A phenylalanine near the end of the target's last helix forms a hydrophobic landmark, and side chains from both a strand and a helix of the starting binder gather around its ring. The target is a putative glutamine amidotransferase domain-containing protein from the Bacteroidota/Chlorobiota group, and its partner is a 91-residue minibinder. All structures and binding effects described here come from computation, not measurement.

Target sequence: MRCLPHDDLIESTNGYPVRCPMPDHPAVRGIDWSTIPPLLGFNECRVRDGCDVLVEIQDRETWHPLLAARPWGNGRVTCWMSGASPHWGINFIKWSLYQRFWHQLFSS

Starting binder sequence: MPDYRVVAFTDDEGDLVLELRDRGRVVNRLLFAARGPQIVIERGPDPSVTSRFALPVFDEMFAYFLTHGSSPSDPEFREHLDRAARRFLDQ

The predicted pose of the binder on its target:
Amino acid sequence: MRCLPHDDLIESTNGYPVRCPMPDHPAVRGIDWSTIPPLLGFNECRVRDGCDVLVEIQDRETWHPLLAARPWGNGRVTCWMSGASPHWGINFIKWSLYQRFWHQLFSS
Amino acid sequence: MPDYRVVAFTDDEGDLVLELRDRGRVVNRLLFAARGPQIVIERGPDPSVTSRFALPVFDEMFAYFLTHGSSPSDPEFREHLDRAARRFLDQ
Repeated sequence: MRCLPHDDLIESTNGYPVRCPMPDHPAVRGIDWSTIPPLLGFNECRVRDGCDVLVEIQDRETWHPLLAARPWGNGRVTCWMSGASPHWGINFIKWSLYQRFWHQLFSS
Repeated sequence: MPDYRVVAFTDDEGDLVLELRDRGRVVNRLLFAARGPQIVIERGPDPSVTSRFALPVFDEMFAYFLTHGSSPSDPEFREHLDRAARRFLDQ
């Protein structure tokens, strides 16, 4: 899976709506994405054919991939399009489900 | 018989790359993009190997952010994650 970085970094002080179009996927099952704290930025990316878009983030009227996954041989490639650090993710790292999310992603 | 090796390097784009290799083949890769905040996880078919490799890295990353509070851009952060990834070899 490859994302083509845009020159346009998308940033906000109030964050962006997030949704989970594939709530039964093992990587995200049981995670209530409505509780995610505001993400303050993300890279605008396109996903390749054959990718599942598990979580999306909205800028204005457009939903963009936030978490995407695809098969890789008998395994999986997963990409997170925002920050997991105290920059864009300053609120995200304090999410009560932050550690569960990463642990579930690696275990599924 | 597995023959695990951990390789850490900075790629041509400046990304931090942590690889778990088994008999020369990459079986797990964690990529932390230098430009943009993307985290890419590539793994083989065995999620238990992924968990043993990646969880210590992400637990140490989380601990680092709680104690250092801010930017992960310095060389100490990268060295910290490299050290965390190599703990796989001690198991």

That phenylalanine is F106. The binder's fourth strand pairs with a target strand, with backbone hydrogen bonds running from binder I39, I41 and R43 to target W80, T78 and R76. The binder's first helix lies across target Y98, Q99, W102, H103 and F106. Each variant is made from, and compared with, the baseline, meaning the best design so far.

The binder with P37E and T50S is predicted to bind more avidly than the starting design. In the loop before the fourth strand, proline rests against target G83 and W88. Glutamate keeps these contacts and adds hydrogen bonds to target H87 and the backbone of W88. In the helix, the smaller S50 only grazes target F106. The new polar contacts are the likelier source of the gain, although neither substitution is tested alone. Both enter the baseline.

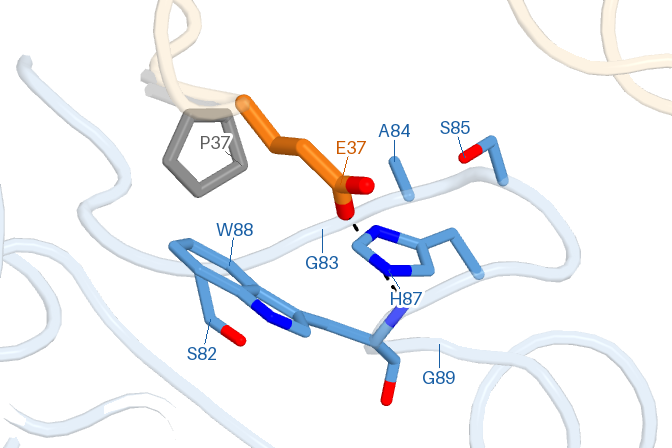
P37E beside target G83, H87 and W88, with the old side chain in gray, the new one in orange and target residues in blue. Dashes in these pictures mark polar contacts in a single prediction; only those that persist from model to model count as bonds in the text.

After P45A, F58I and D59H, the binder is expected to show about the same affinity as the baseline. Loop residue A45 still meets target N74, and helix residue I58 still covers target W102 and F106. Binder H59 trades a hydrogen bond to target H103 for packing against Y98. Isoleucine appears to be a workable hydrophobic replacement in this combination, but the baseline is unchanged.

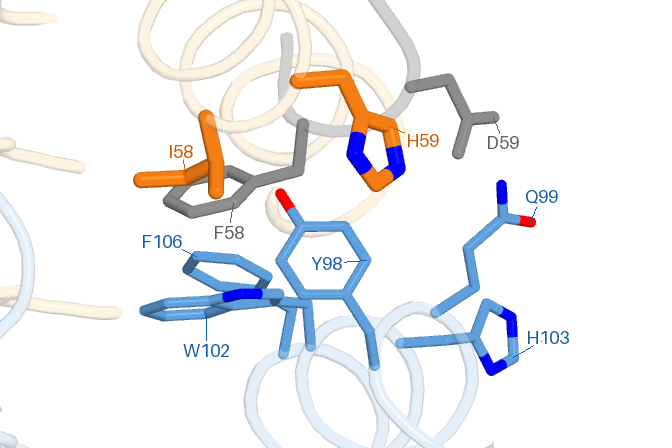
F58I and D59H with target Y98, W102, H103 and F106.

A54F in the binder's helix greatly weakens predicted binding. Alanine already touches target F106, and phenylalanine does too, but the surrounding contacts shift. Some new packing appears, while binder S51 loses its hydrogen bond to the F106 backbone. A space suited to a methyl group probably cannot take a ring without disturbing its neighbors. Alanine stays.

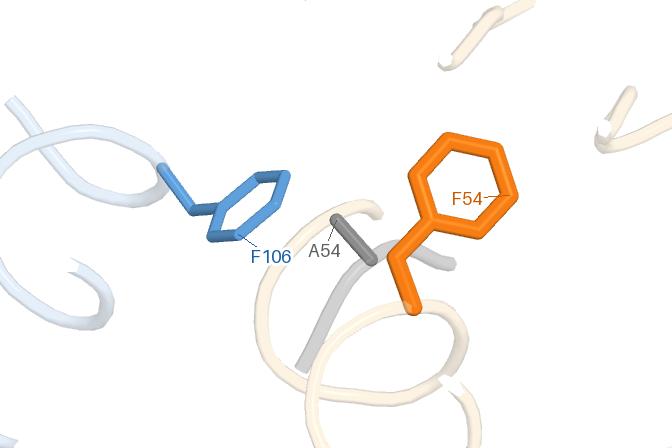
A54F with target F106.

The modelled grip of the variant with E37P, S51Y and P72A is looser than the baseline's. Restoring proline removes the hydrogen bonds to target H87 and W88. In the helix, tyrosine lies against target H103 and S107 but gives up serine's hydrogen bonds to F106 and S107, while the loop substitution P72A loses contact with target S85. The lost polar bonds plausibly contribute, though the cost cannot be divided among the substitutions. None is kept.

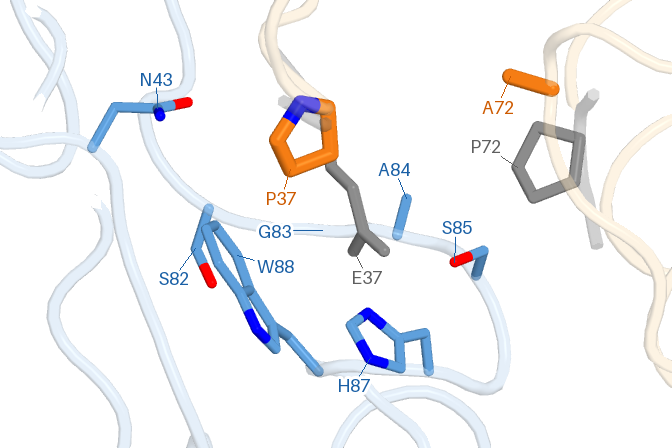
E37P and P72A with target G83, S85, H87 and W88.

For L55R, the predicted effect on binding is positive. Leucine at this helix position lies against target H103 and F106. Arginine leaves F106 and both packs against and hydrogen-bonds to H103, while binder D59 gains a hydrogen bond to target Q99. Binder S51 loses its hydrogen bonds, yet the balance is favorable, perhaps because a long side chain with a polar tip suits the histidine's surroundings. R55 joins the baseline.

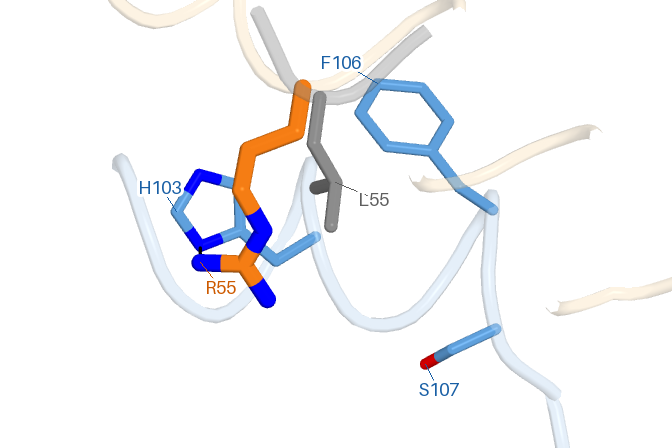
L55R with target H103, F106 and S107.

The binder with S51P is expected to bind less avidly than the baseline. Serine now only brushes target F106 and S107, and proline packs against S107, but the hydrogen bonds from binder R55 to target H103 and from binder D59 to target Q99 disappear. Proline lacks the amide hydrogen used in helical bonding, so it may distort the segment that presents these residues. Serine stays.

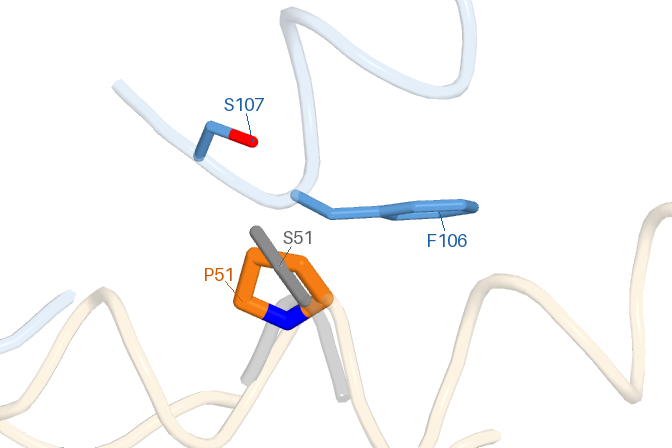
S51P with target F106 and S107.

After R35M and V40I, computed affinity is roughly level with the baseline. The binder's loop arginine has only a glancing contact with target P5, and methionine finds no steady partner. On the fourth strand, isoleucine preserves valine's contact with target C79 and also reaches R2, while some contacts elsewhere are lost. The extra reach brings no net benefit in this pair, and neither substitution is retained.

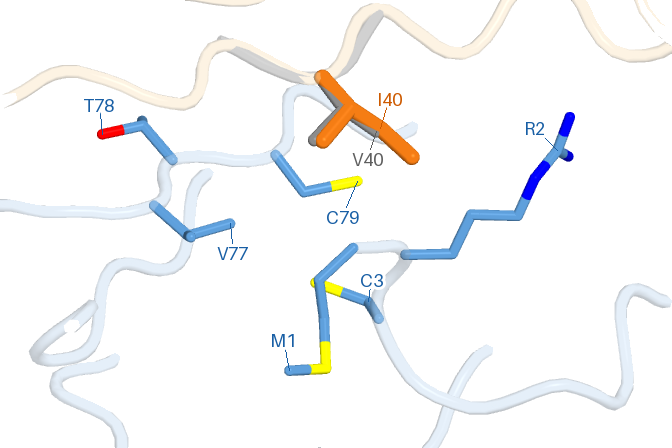
V40I with target R2, V77 and C79.

R55Q in the binder leaves predicted binding about as it is. Glutamine packs against target H103 and F106 without arginine's hydrogen bond to H103. This suggests that neither that bond nor the positive charge is essential, and that arginine's advantage over leucine may lie in the polar character it shares with glutamine. The baseline keeps R55.

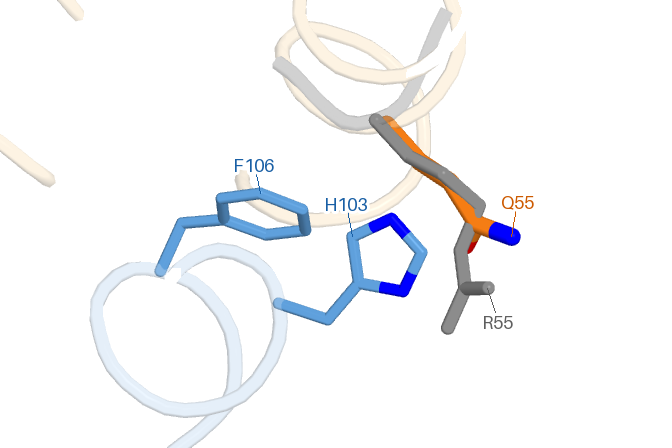
R55Q with target H103 and F106.

With F58H and G69V, the variant's predicted grip is far looser than before. Binder F58 covers target W102 and F106, whereas histidine makes no steady contact, and nearby binder R55 also loses hold of target H103. The loop substitution G69V removes only a faint contact with target P86. A polar ring over a hydrophobic patch is the more evident problem, although replacing glycine could also strain the loop. Both are discarded.

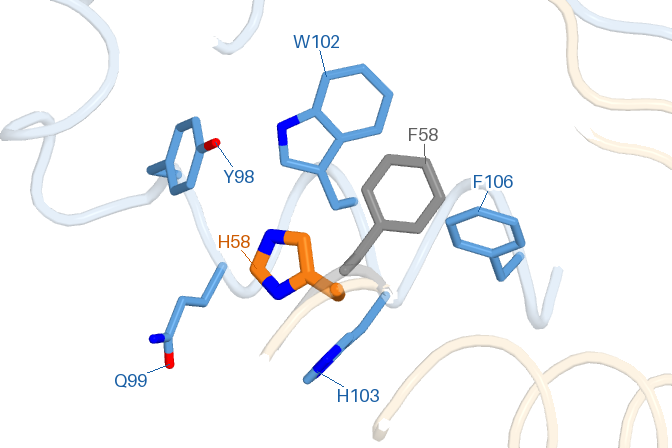
F58H with target W102, H103 and F106.

For D15P, the computed binding outlook is strongly negative. Aspartate on the binder's second strand forms a salt bridge with target R2, and with proline there the binder cannot be reliably placed on the target. Proline both removes the charge and interrupts a strand's backbone hydrogen bonding, so the damage may involve the fold as well as the interface. D15 stays.

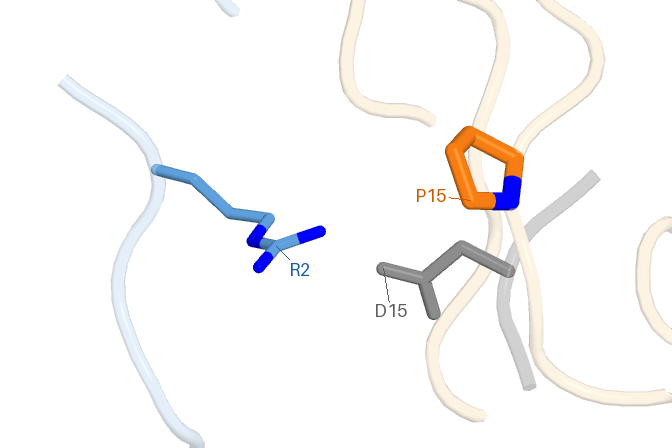
D15P near target R2, with the variant superimposed on the baseline's pose.

The binder with D11I, E37F and R55M is predicted to bind far less avidly than the baseline. Isoleucine on the first strand forfeits a salt bridge to target R2. Phenylalanine still touches target H87 and W88 but loses glutamate's hydrogen bonds to S85 and H87, and methionine meets target H103 and F106 by packing alone. Each substitution exchanges a charged group for a hydrophobic one, and their separate costs are unknown. None is carried forward.

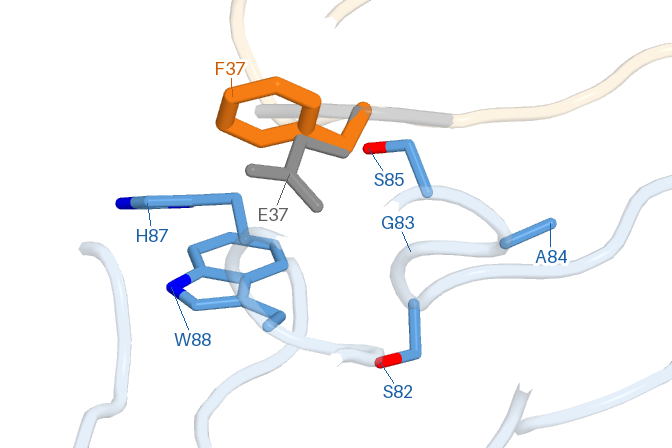
E37F with target S85, H87 and W88.

After I39V, E42F and R43Q, all on the fourth strand, the binder shows a predicted gain in affinity. Valine keeps the backbone bond to target W80 but no longer reaches W102. Phenylalanine offers target W72 and V77 a hydrophobic ring in place of a charged side chain. Glutamine preserves the backbone pairing with target R76, removes a positive charge close to that arginine, and hydrogen-bonds to the backbone of target L105 and F106. Better packing and relief of repulsion are both plausible causes, and all three substitutions enter the baseline together.

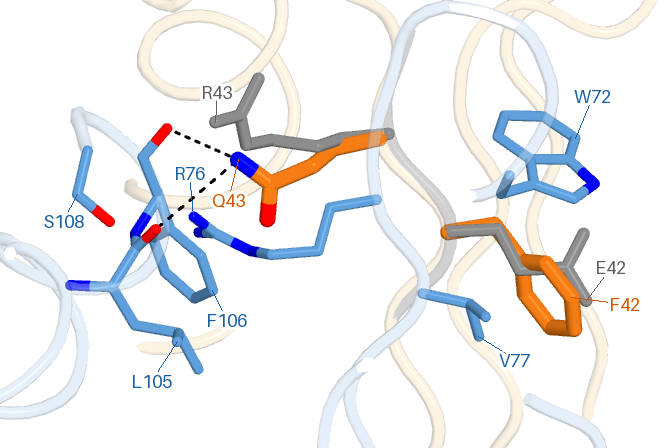
R43Q and E42F with target W72, R76, V77, L105 and F106.

The Q38L variant's modelled grip is about as tight as the baseline's. Just ahead of the fourth strand, leucine keeps glutamine's contacts with target C79 and M81 but loses target N43. Binder V39 gains packing as binder V40 loses it, so the changes may simply cancel. Glutamine remains.

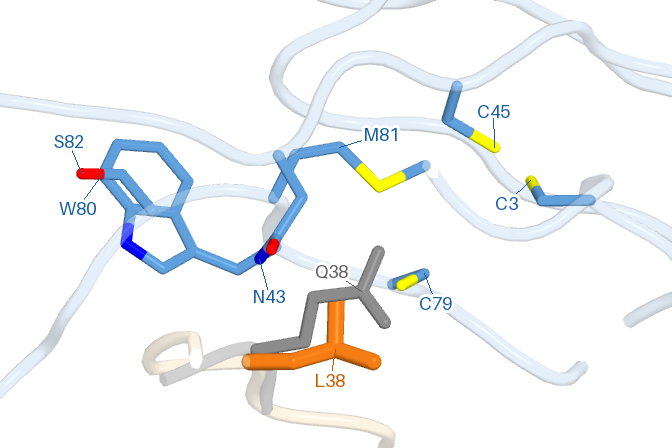
Q38L with target N43, C79 and M81.

For F65Y, the predicted effect on binding is neutral. Either ring at this helix position lies against the target loop formed by A84, S85 and P86. The added hydroxyl gains no hydrogen bond to the target, which suggests that the shared ring does the work. The baseline keeps phenylalanine.

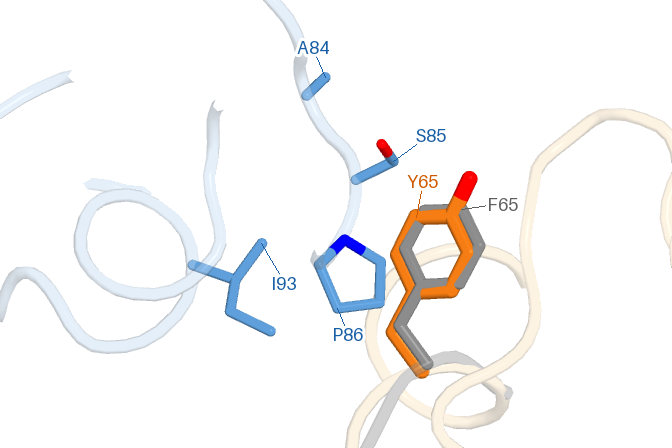
F65Y with target A84, S85, P86 and I93.

The binder with F58P is expected to bind far less avidly than the baseline. The ring that covers target W102 and F106 is gone, and no dependable bound arrangement emerges. A proline in mid-helix probably compounds the loss of hydrophobic surface by bending the backbone that carries neighboring interface residues. F58 stays.

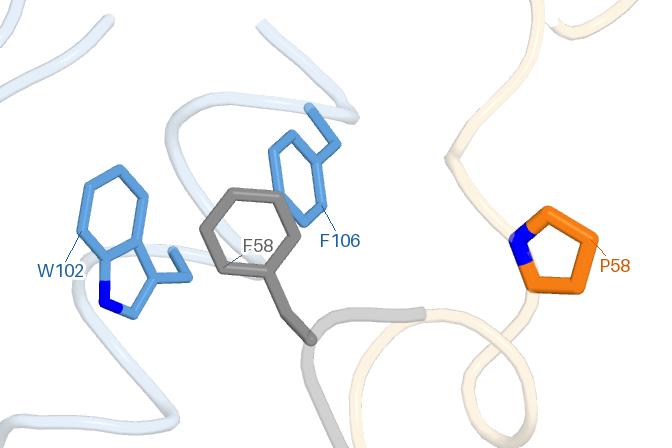
F58P near target W102 and F106, with the variant superimposed on the baseline's pose.

After G36L, Q38Y and A54W, the binder shows a loss in computed affinity. In the loop, L36 makes a backbone hydrogen bond to target N43 in place of glycine's faint contacts, while Y38 retains target M81 but loses N43 and C79. In the helix, W54 still meets target F106. Crowding there would agree with the A54F result, although the bulkier loop may also contribute. The variant is set aside.

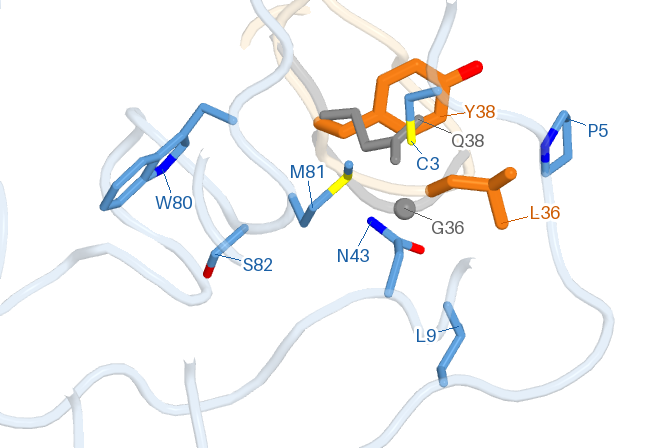
Q38Y and G36L with target L9, N43 and M81.

Together, F42I, F58V and M61L weaken predicted binding. On the strand, isoleucine still contacts target W72 and V77. In the helix, valine touches target Q99 and H103 as well as W102 and F106, and leucine loses methionine's marginal contacts with target A84 and Y98. Hydrogen bonds from binder E37 to target W88 and from binder D59 to target H103 also disappear. Smaller side chains may reach the same partners while filling the space less well than rings do, but no single cause is isolated. The baseline stands.

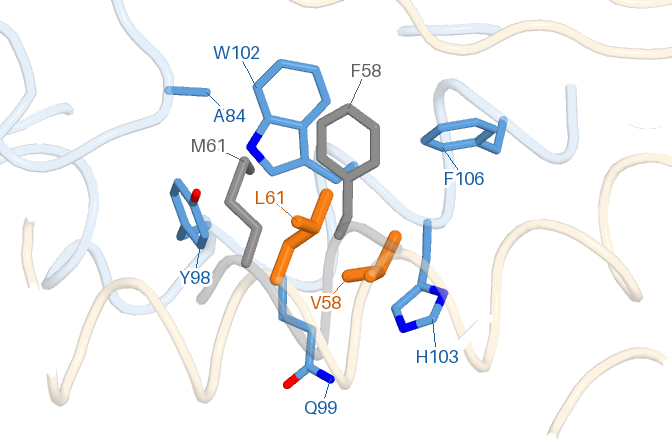
F58V and M61L with target A84, Y98, W102 and F106.

The best design overall carries P37E, I39V, E42F, R43Q, T50S and L55R. It is predicted to bind far better than the starting design, and its interface is modelled with confidence.

Final binder sequence: MPDYRVVAFTDDEGDLVLELRDRGRVVNRLLFAARGEQVVIFQGPDPSVSSRFARPVFDEMFAYFLTHGSSPSDPEFREHLDRAARRFLDQ

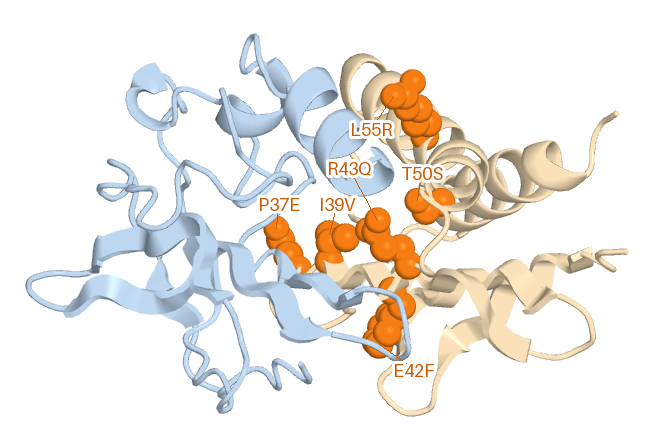
The final complex, with the target in pale blue, the binder in pale orange and side chains that differ from the start as orange spheres.

For this target, the predictions favor a binder that pairs a strand with target R76, T78 and W80 and lays a helix over W102 and F106. Along that strand, the preferred pattern is hydrophobic at binder positions 39 to 41, aromatic at 42 against target W72 and V77, and neutral but polar at 43 beside target R76, although the choices at 39, 42 and 43 are supported only as a group.

On the binder's helix, the predictions favor a small residue at 54 and a large hydrophobic one at 58, both facing target F106. Arginine or glutamine suits position 55 beside target H103, and phenylalanine or tyrosine serves at 65. Elsewhere, the favored designs keep glutamate at 37 for hydrogen bonds to the target loop around H87, and retain the aspartates at 11 and 15 near target R2. The predictions argue against bulk at 54 and proline at 15, 51 or 58. Less directly, since the evidence comes from combined substitutions, they also disfavor a small or polar residue at 58 and the wholesale replacement of charged contacts with hydrophobic ones.